Client: The target is a DUF2285 domain-containing protein, and the binder is a nanobody directed at a mostly helical site on it.

Target sequence: MPRDGELPTTASPTDERIEGQPFATAEEAWFWLMRWRRAWLDGARFRAGRSDRPRPCEPVDILRVVDRLYRARRLDREHLAVLGHYGRRDMPPSPRRPAEYRASRLWAEAMERLDGALRLKGLVA

Starting nanobody: QLQLVESGGGLVQAGGSMRLSCAASRNVEDFVVGWHRQAPGKQRELVAKILGFFIYYADSVKGRFTISRDNTKNTVYLQMNSLKVEDTAVYYCAAKDMKSGVEYWGQGTQVTVSS

Predicted structure:
């Protein structure tokens, strides 16, 4: 007798998979972390569970991945500067604006490397 | 079960410099580590905090104080330059585990800036 539309929620004892919806892109994960950073600076509560979809990690997990990429020299100081600057703007640099062209290349490199690392952790689909 | 020990405080003349250290009993890479201070008759206030490469400074110390971390020594530093009499306070190190929300505090170190 099938149960129509009734599915068990999470929390199965045999289910060891990461719960929550992975990010679609590294860029989405980065801006999610930067929103958390803004709340952290303001002393405000981060609203990940209320206004955003549940994620399979905490914001500190994304930060840790970026930090490890930096320590492994897969990212350098220029990458971190661009990630920070445009992350605070909540908008990536535009390759169509001459003043932002170098930043857009650094952003793309950082996102490619972050994407690879996050996929290995199951955080990006 | 995290212990924090501050050191480096003392007496210094205005305009001088001093470095505080916060030694943690274990790795704190996943913690927000911060310096707070409390002057006599005032409420404790956040001075600076660090999580990975994210850094915050209170406006009153921006440009004069620098927070840094040495993960090989499990130690967080506060370099204080251009000190003012208003910087006189007990300085406390605090660490907050961002996954559990548990917060740990040191016992504090006195910084006295004389004119």

What does the site offer?

Consultant: It combines hydrophobic side chains, including Trp36, Trp40, Leu41 and Leu63, with charged ones such as Asp61, Arg64 and Arg71. The nanobody's CDR2 loop covers much of the hydrophobic surface, while CDR1 and CDR3 supply salt bridges. Numbering is sequential along each chain and follows no antibody scheme. All structures and outcomes here are computed predictions, not experimental measurements.

Client: The binder's Phe54, in CDR2, rests against the target's Leu33, Met34, Trp36, Arg37, Trp40 and Leu63. Is proline in place of Phe54 favourable for binding?

Consultant: No, it is predicted to be very unfavourable. The variant has no reliable binding pose. Proline removes the aromatic ring and constrains the backbone, and either could be responsible.

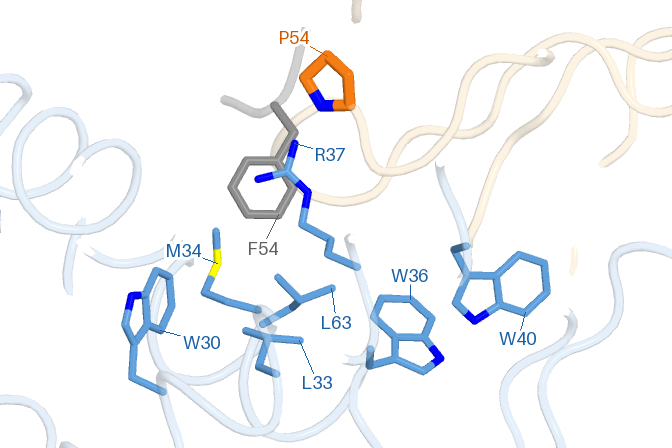
Proline in place of Phe54, with the old side chain gray, the new one orange and target residues, including Trp36 and Trp40, blue. These views use one predicted model apiece and draw its polar contacts as dashes; only those that persist from model to model count as bonds in the text.

Client: Is asparagine in place of Phe54 likely to hurt the interaction with that same patch?

Consultant: Yes, it is expected to hurt badly, and no dependable complex emerges. A small polar amide is probably a poor partner for the target's tryptophans and leucines.

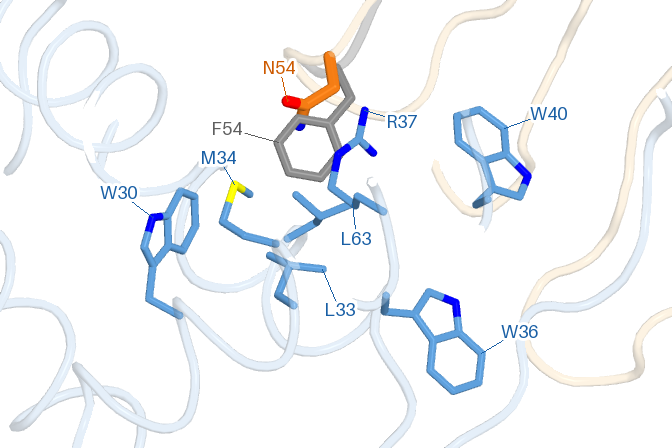
Asparagine in place of Phe54, beside the target's Leu33, Trp36 and Trp40.

Client: Which way does affinity move with leucine in place of Phe54, among those same neighbours?

Consultant: Sharply downward in the prediction, with the nanobody's placement uncertain. Leucine is hydrophobic but may lack the ring's reach and flat face. The starting design remains the parent, the one to which mutations are added.

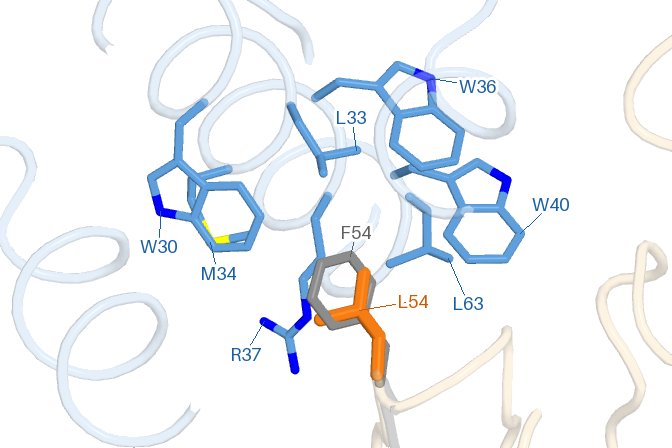
Leucine in place of Phe54, near the target's Met34, Trp36 and Trp40.

Client: In CDR3, Lys99 touches the target's Val60 and forms a salt bridge with its Asp61. Is tyrosine in place of Lys99 a favourable change?

Consultant: Yes, it is predicted to be favourable, and this variant becomes the parent. Tyrosine lies against the target's Glu58, Val60 and Asp61 and hydrogen-bonds to Asp61. Broader packing with a polar link retained plausibly outweighs the lost salt bridge.

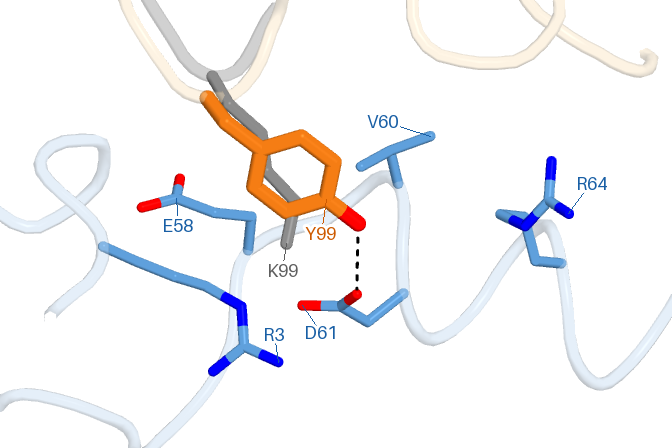
Tyrosine in place of Lys99, with the target's Glu58, Val60 and Asp61.

Client: In this parent, Phe53 of CDR2 meets the target's Val66, Asp67 and Leu80. Would leucine in place of Phe53 hurt the interaction?

Consultant: Yes, it is expected to hurt, so phenylalanine stays. Leucine keeps the target's Leu80 and picks up Leu63, but loses Val66 and Asp67. The larger ring seems to span this surface better.

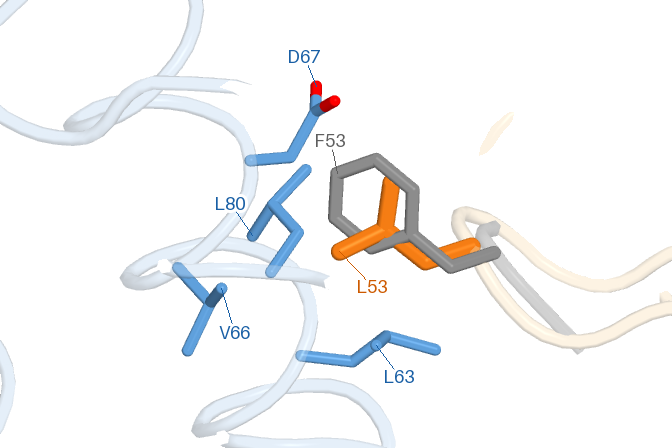
Leucine in place of Phe53, among the target's Leu63, Val66, Asp67 and Leu80.

Client: Tyr56, also in CDR2, leans on the target's Leu41. Where does affinity go with methionine in place of Tyr56?

Consultant: Predicted affinity falls steeply. Methionine still touches the target's Leu41, so the contacts alone do not explain the loss. A rigid ring may provide support that a flexible chain cannot.

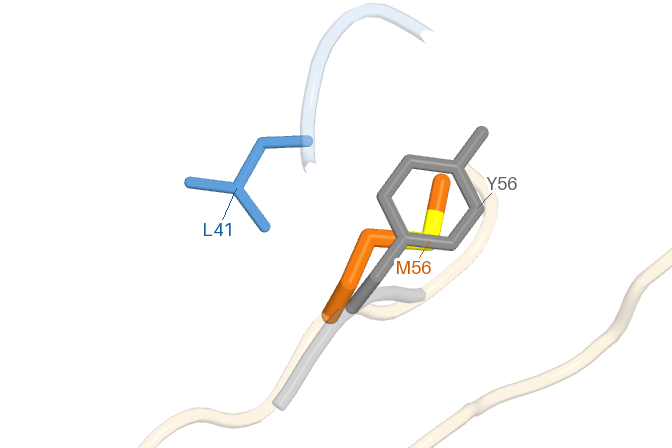
Methionine in place of Tyr56, next to the target's Leu41.

Client: With Tyr99 in the binder, its Phe54 keeps the original contacts around the target's Trp36 and Trp40. Is leucine in place of Phe54 favourable in this setting?

Consultant: No, it is again computed to be strongly unfavourable, without a trustworthy pose. The gain in CDR3 apparently cannot make up for the missing ring.

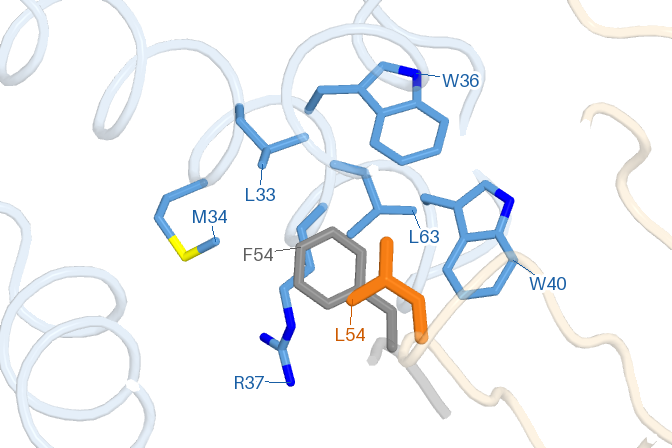
Leucine in place of Phe54, with the target's Trp36, Arg37 and Trp40.

Client: Is tryptophan in place of Phe54 likely to harm binding at that patch, which includes the target's Met34?

Consultant: Yes, the predicted harm is large. Tryptophan keeps the old contacts except the target's Met34, while the binder's neighbouring Phe53 trades the target's Leu80 for Leu63. The bulkier ring may disturb how the loop sits, so aromatic character alone seems insufficient.

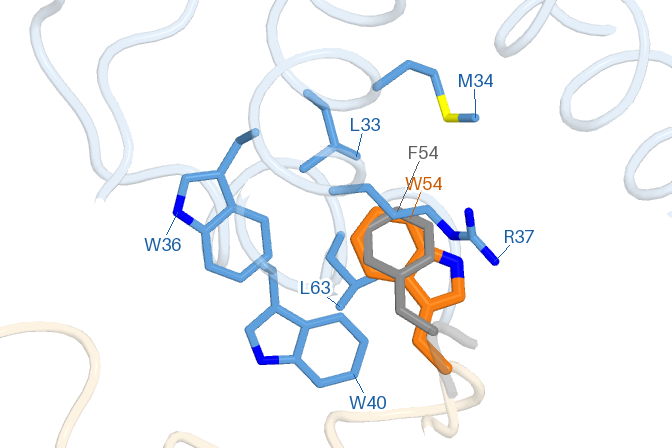
Tryptophan in place of Phe54, among the target's Leu33, Met34, Trp36 and Trp40.

Client: Which direction does affinity take with valine in place of Phe54, facing those same target residues?

Consultant: Far downward, as modelled, and no convincing bound arrangement appears. Valine is short and branches close to the backbone, so it probably leaves much of the ring's space empty.

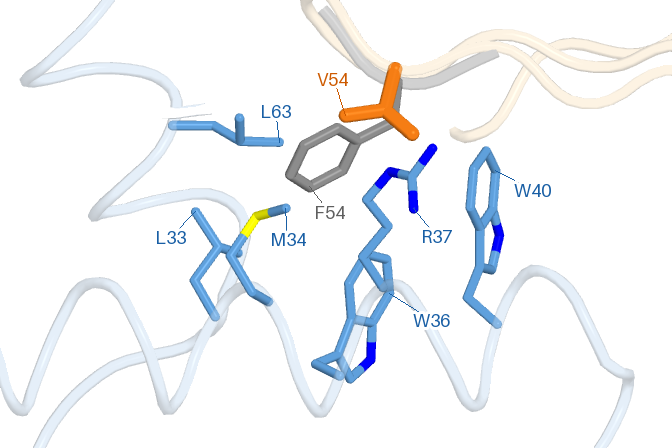
Valine in place of Phe54, laid onto the parent's pose beside the target's Trp36 and Trp40.

Client: The binder's Phe54 touches the target's Arg37 as well as hydrophobic residues. Is aspartate in place of Phe54 favourable?

Consultant: No, the prediction is highly unfavourable and leaves the pose unresolved. Taking a carboxylate out of water into hydrophobic surroundings is costly, and the nearby arginine presumably cannot repay that.

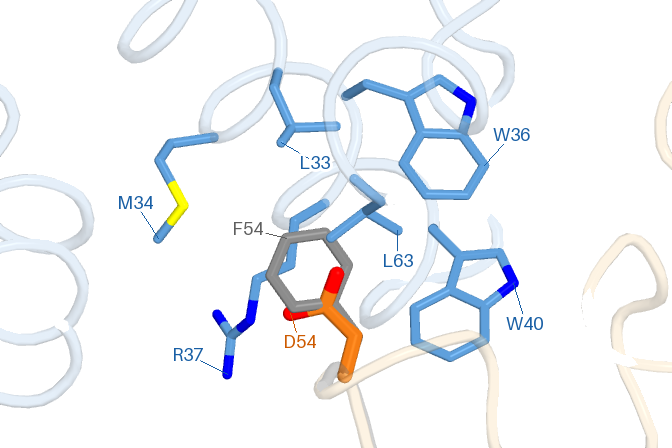
Aspartate in place of Phe54, overlaid on the parent's pose with the target's Trp36, Arg37 and Trp40.

Client: Would isoleucine in place of Tyr56, the binder's contact with the target's Leu41, hurt the interaction?

Consultant: Yes, it is expected to hurt severely, and the nanobody cannot be placed with confidence. Taken with methionine, this suggests that the position needs more than hydrophobicity, perhaps tyrosine's ring or its hydroxyl.

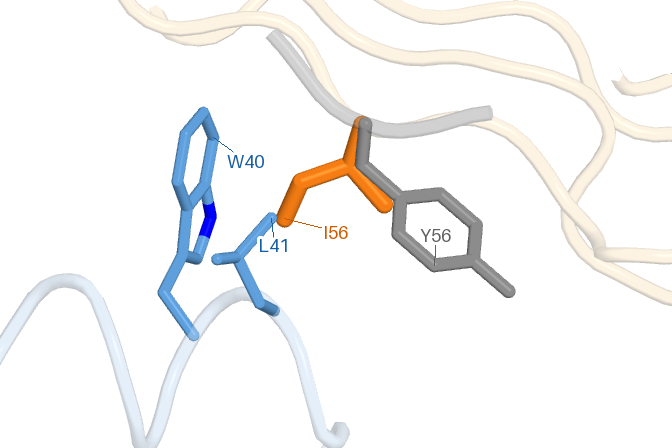
Isoleucine in place of Tyr56, near the target's Trp40 and Leu41.

Client: Met98 in the parent's CDR3 contacts the target's Trp36 and Val60. How does affinity move with glutamine in place of Met98?

Consultant: Upward, by prediction, and the mutation joins Tyr99 in the parent. Glutamine keeps the target's Val60 but gives up Trp36, so the contacts do not account for the gain. An amide may be better suited if the position is partly exposed to water.

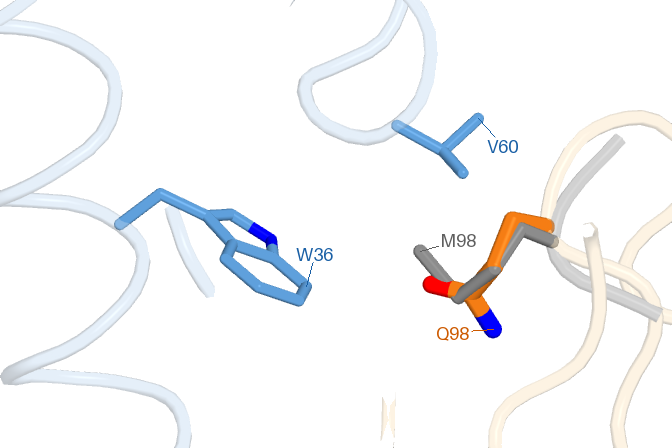
Glutamine in place of Met98, beside the target's Trp36 and Val60.

Client: Leu51 in CDR2 sits against the target's Trp36, Trp40 and Leu63. Is phenylalanine in place of Leu51 a favourable mutation?

Consultant: No, its modelled effect is very unfavourable. The ring keeps those contacts and adds the target's Val60, and the binder's Phe53 gains the target's Leu63. However, the binder's Glu29 loses a salt bridge that it makes in the parent with the target's Arg64. Extra bulk may shift the interface, so added contact need not mean a better fit.

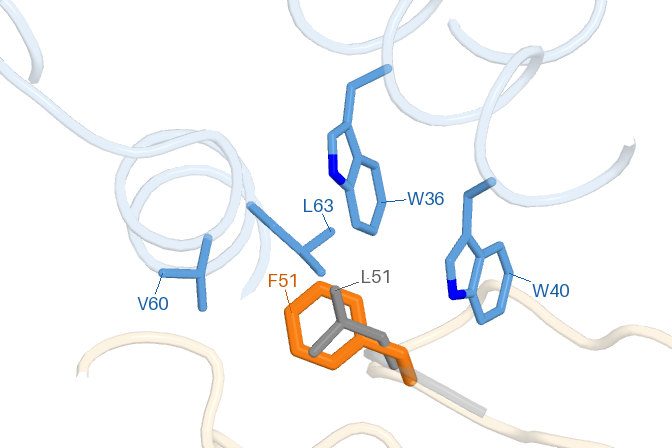
Phenylalanine in place of Leu51, among the target's Trp36, Trp40, Val60 and Leu63.

Client: Is methionine in place of Leu51 likely to weaken binding at that same spot?

Consultant: Yes, predicted binding is much weaker. Methionine touches the target's Trp36, Val60 and Leu63 but loses Trp40. Since both a ring and a flexible chain fare poorly, leucine's compact, branched shape may be what matters.

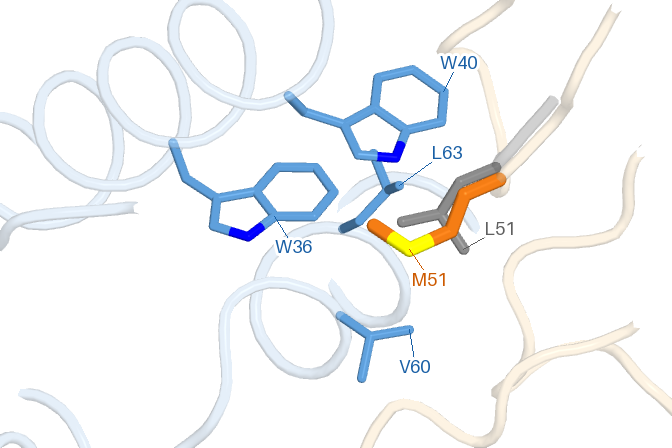
Methionine in place of Leu51, with the target's Trp36, Trp40, Val60 and Leu63.

Client: The binder's Tyr99 lies along the target's Glu58, Val60 and Asp61, hydrogen-bonding to Asp61. Which way does affinity go with tryptophan in place of Tyr99?

Consultant: Computed affinity drops a long way, and no credible pose remains. Tryptophan lacks the hydroxyl and is bulkier, so it may be unable to reproduce tyrosine's hydrogen bond and fit.

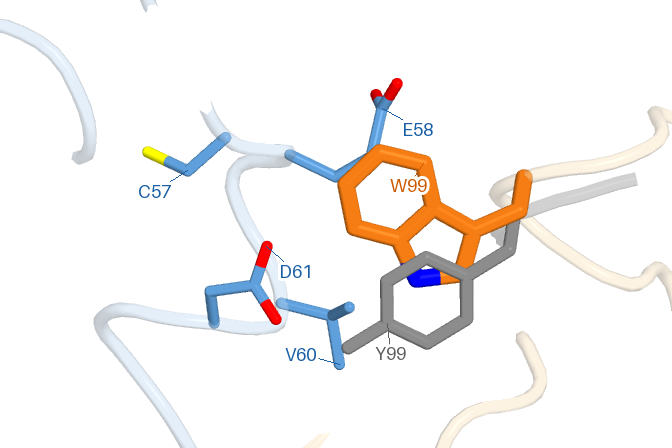
Tryptophan in place of Tyr99, laid onto the parent's pose near the target's Glu58, Val60 and Asp61.

Client: Gly52 in CDR2 makes no lasting contact with the target. Is leucine in place of Gly52 favourable?

Consultant: Yes, the prediction is favourable, and this variant becomes the parent. Leucine reaches the target's Leu63 and Arg64. Elsewhere, the binder's Phe53 trades the target's Leu80 for Leu63, and the binder's Tyr99 gains a hydrogen bond to the target's Arg64. The binder's Glu29 loses its salt bridge to that arginine, and its Leu51 loses the target's Trp40. Filling space that glycine leaves empty, together with the new hydrogen bond, probably outweighs these losses.

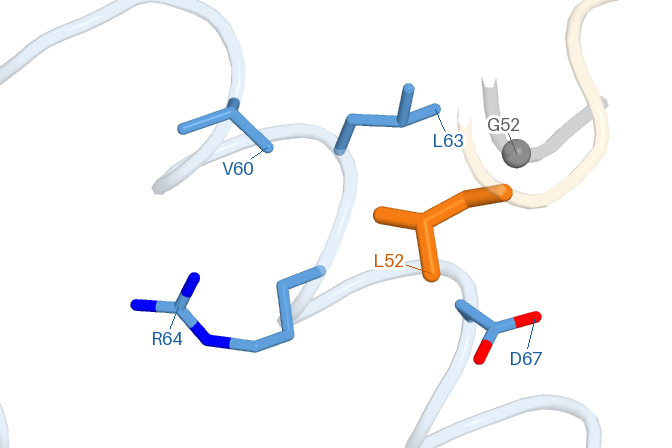
Leucine in place of Gly52, beside the target's Val60, Leu63, Arg64 and Asp67.

Client: The binder's Phe54 now touches the target's Leu33, Trp36, Arg37, Trp40 and Leu63. Would leucine in place of Phe54 hurt in this parent?

Consultant: Yes, it is expected to hurt greatly. This time there is a pose to inspect: leucine misses the target's Leu33 but keeps the rest, while the binder's Leu51 regains the target's Trp40. That supports the idea that leucine cannot fill the ring's space.

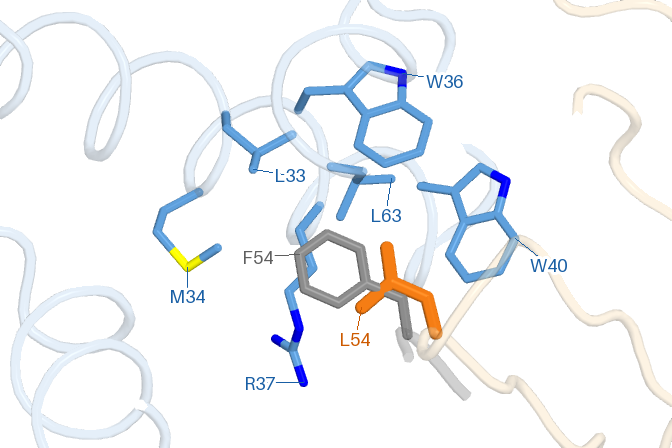
Leucine in place of Phe54, among the target's Leu33, Trp36, Arg37, Trp40 and Leu63.

Client: Which design is best overall?

Consultant: The one with leucine in place of Gly52, glutamine in place of Met98 and tyrosine in place of Lys99. It is predicted to be far better than the start, with a confidently modelled interface.

Final nanobody: QLQLVESGGGLVQAGGSMRLSCAASRNVEDFVVGWHRQAPGKQRELVAKILLFFIYYADSVKGRFTISRDNTKNTVYLQMNSLKVEDTAVYYCAAKDQYSGVEYWGQGTQVTVSS

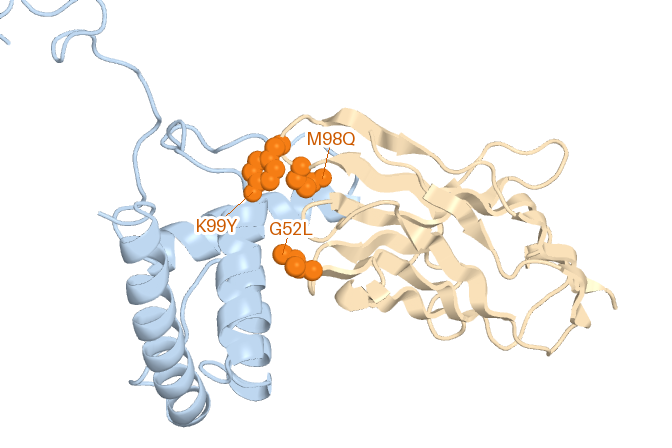
The final complex, with the target pale blue, the binder pale orange and side chains that differ from the start as orange spheres.

Client: What does this target want from a binder?

Consultant: The predictions favour a closely fitted hydrophobic CDR2. That means phenylalanine at binder position 54 against the target's Trp36 and Trp40, leucines at 51 and 52 around its Leu63, phenylalanine at 53 over its Val66, and tyrosine at 56 on its Leu41. In CDR3 they favour polar glutamine at 98 and tyrosine at 99, which hydrogen-bonds to the target's Asp61 and Arg64. The binder's Asp30 also pairs with that arginine, and its Val32 and Lys49 touch the target's Trp40, though no variant tests their importance.

The predictions argue against smaller, polar or bulkier replacements at binder position 54, aliphatic substitutes for the rings at 53 and 56, phenylalanine or methionine at 51, and tryptophan at 99. At this site, shape appears to matter as much as hydrophobicity.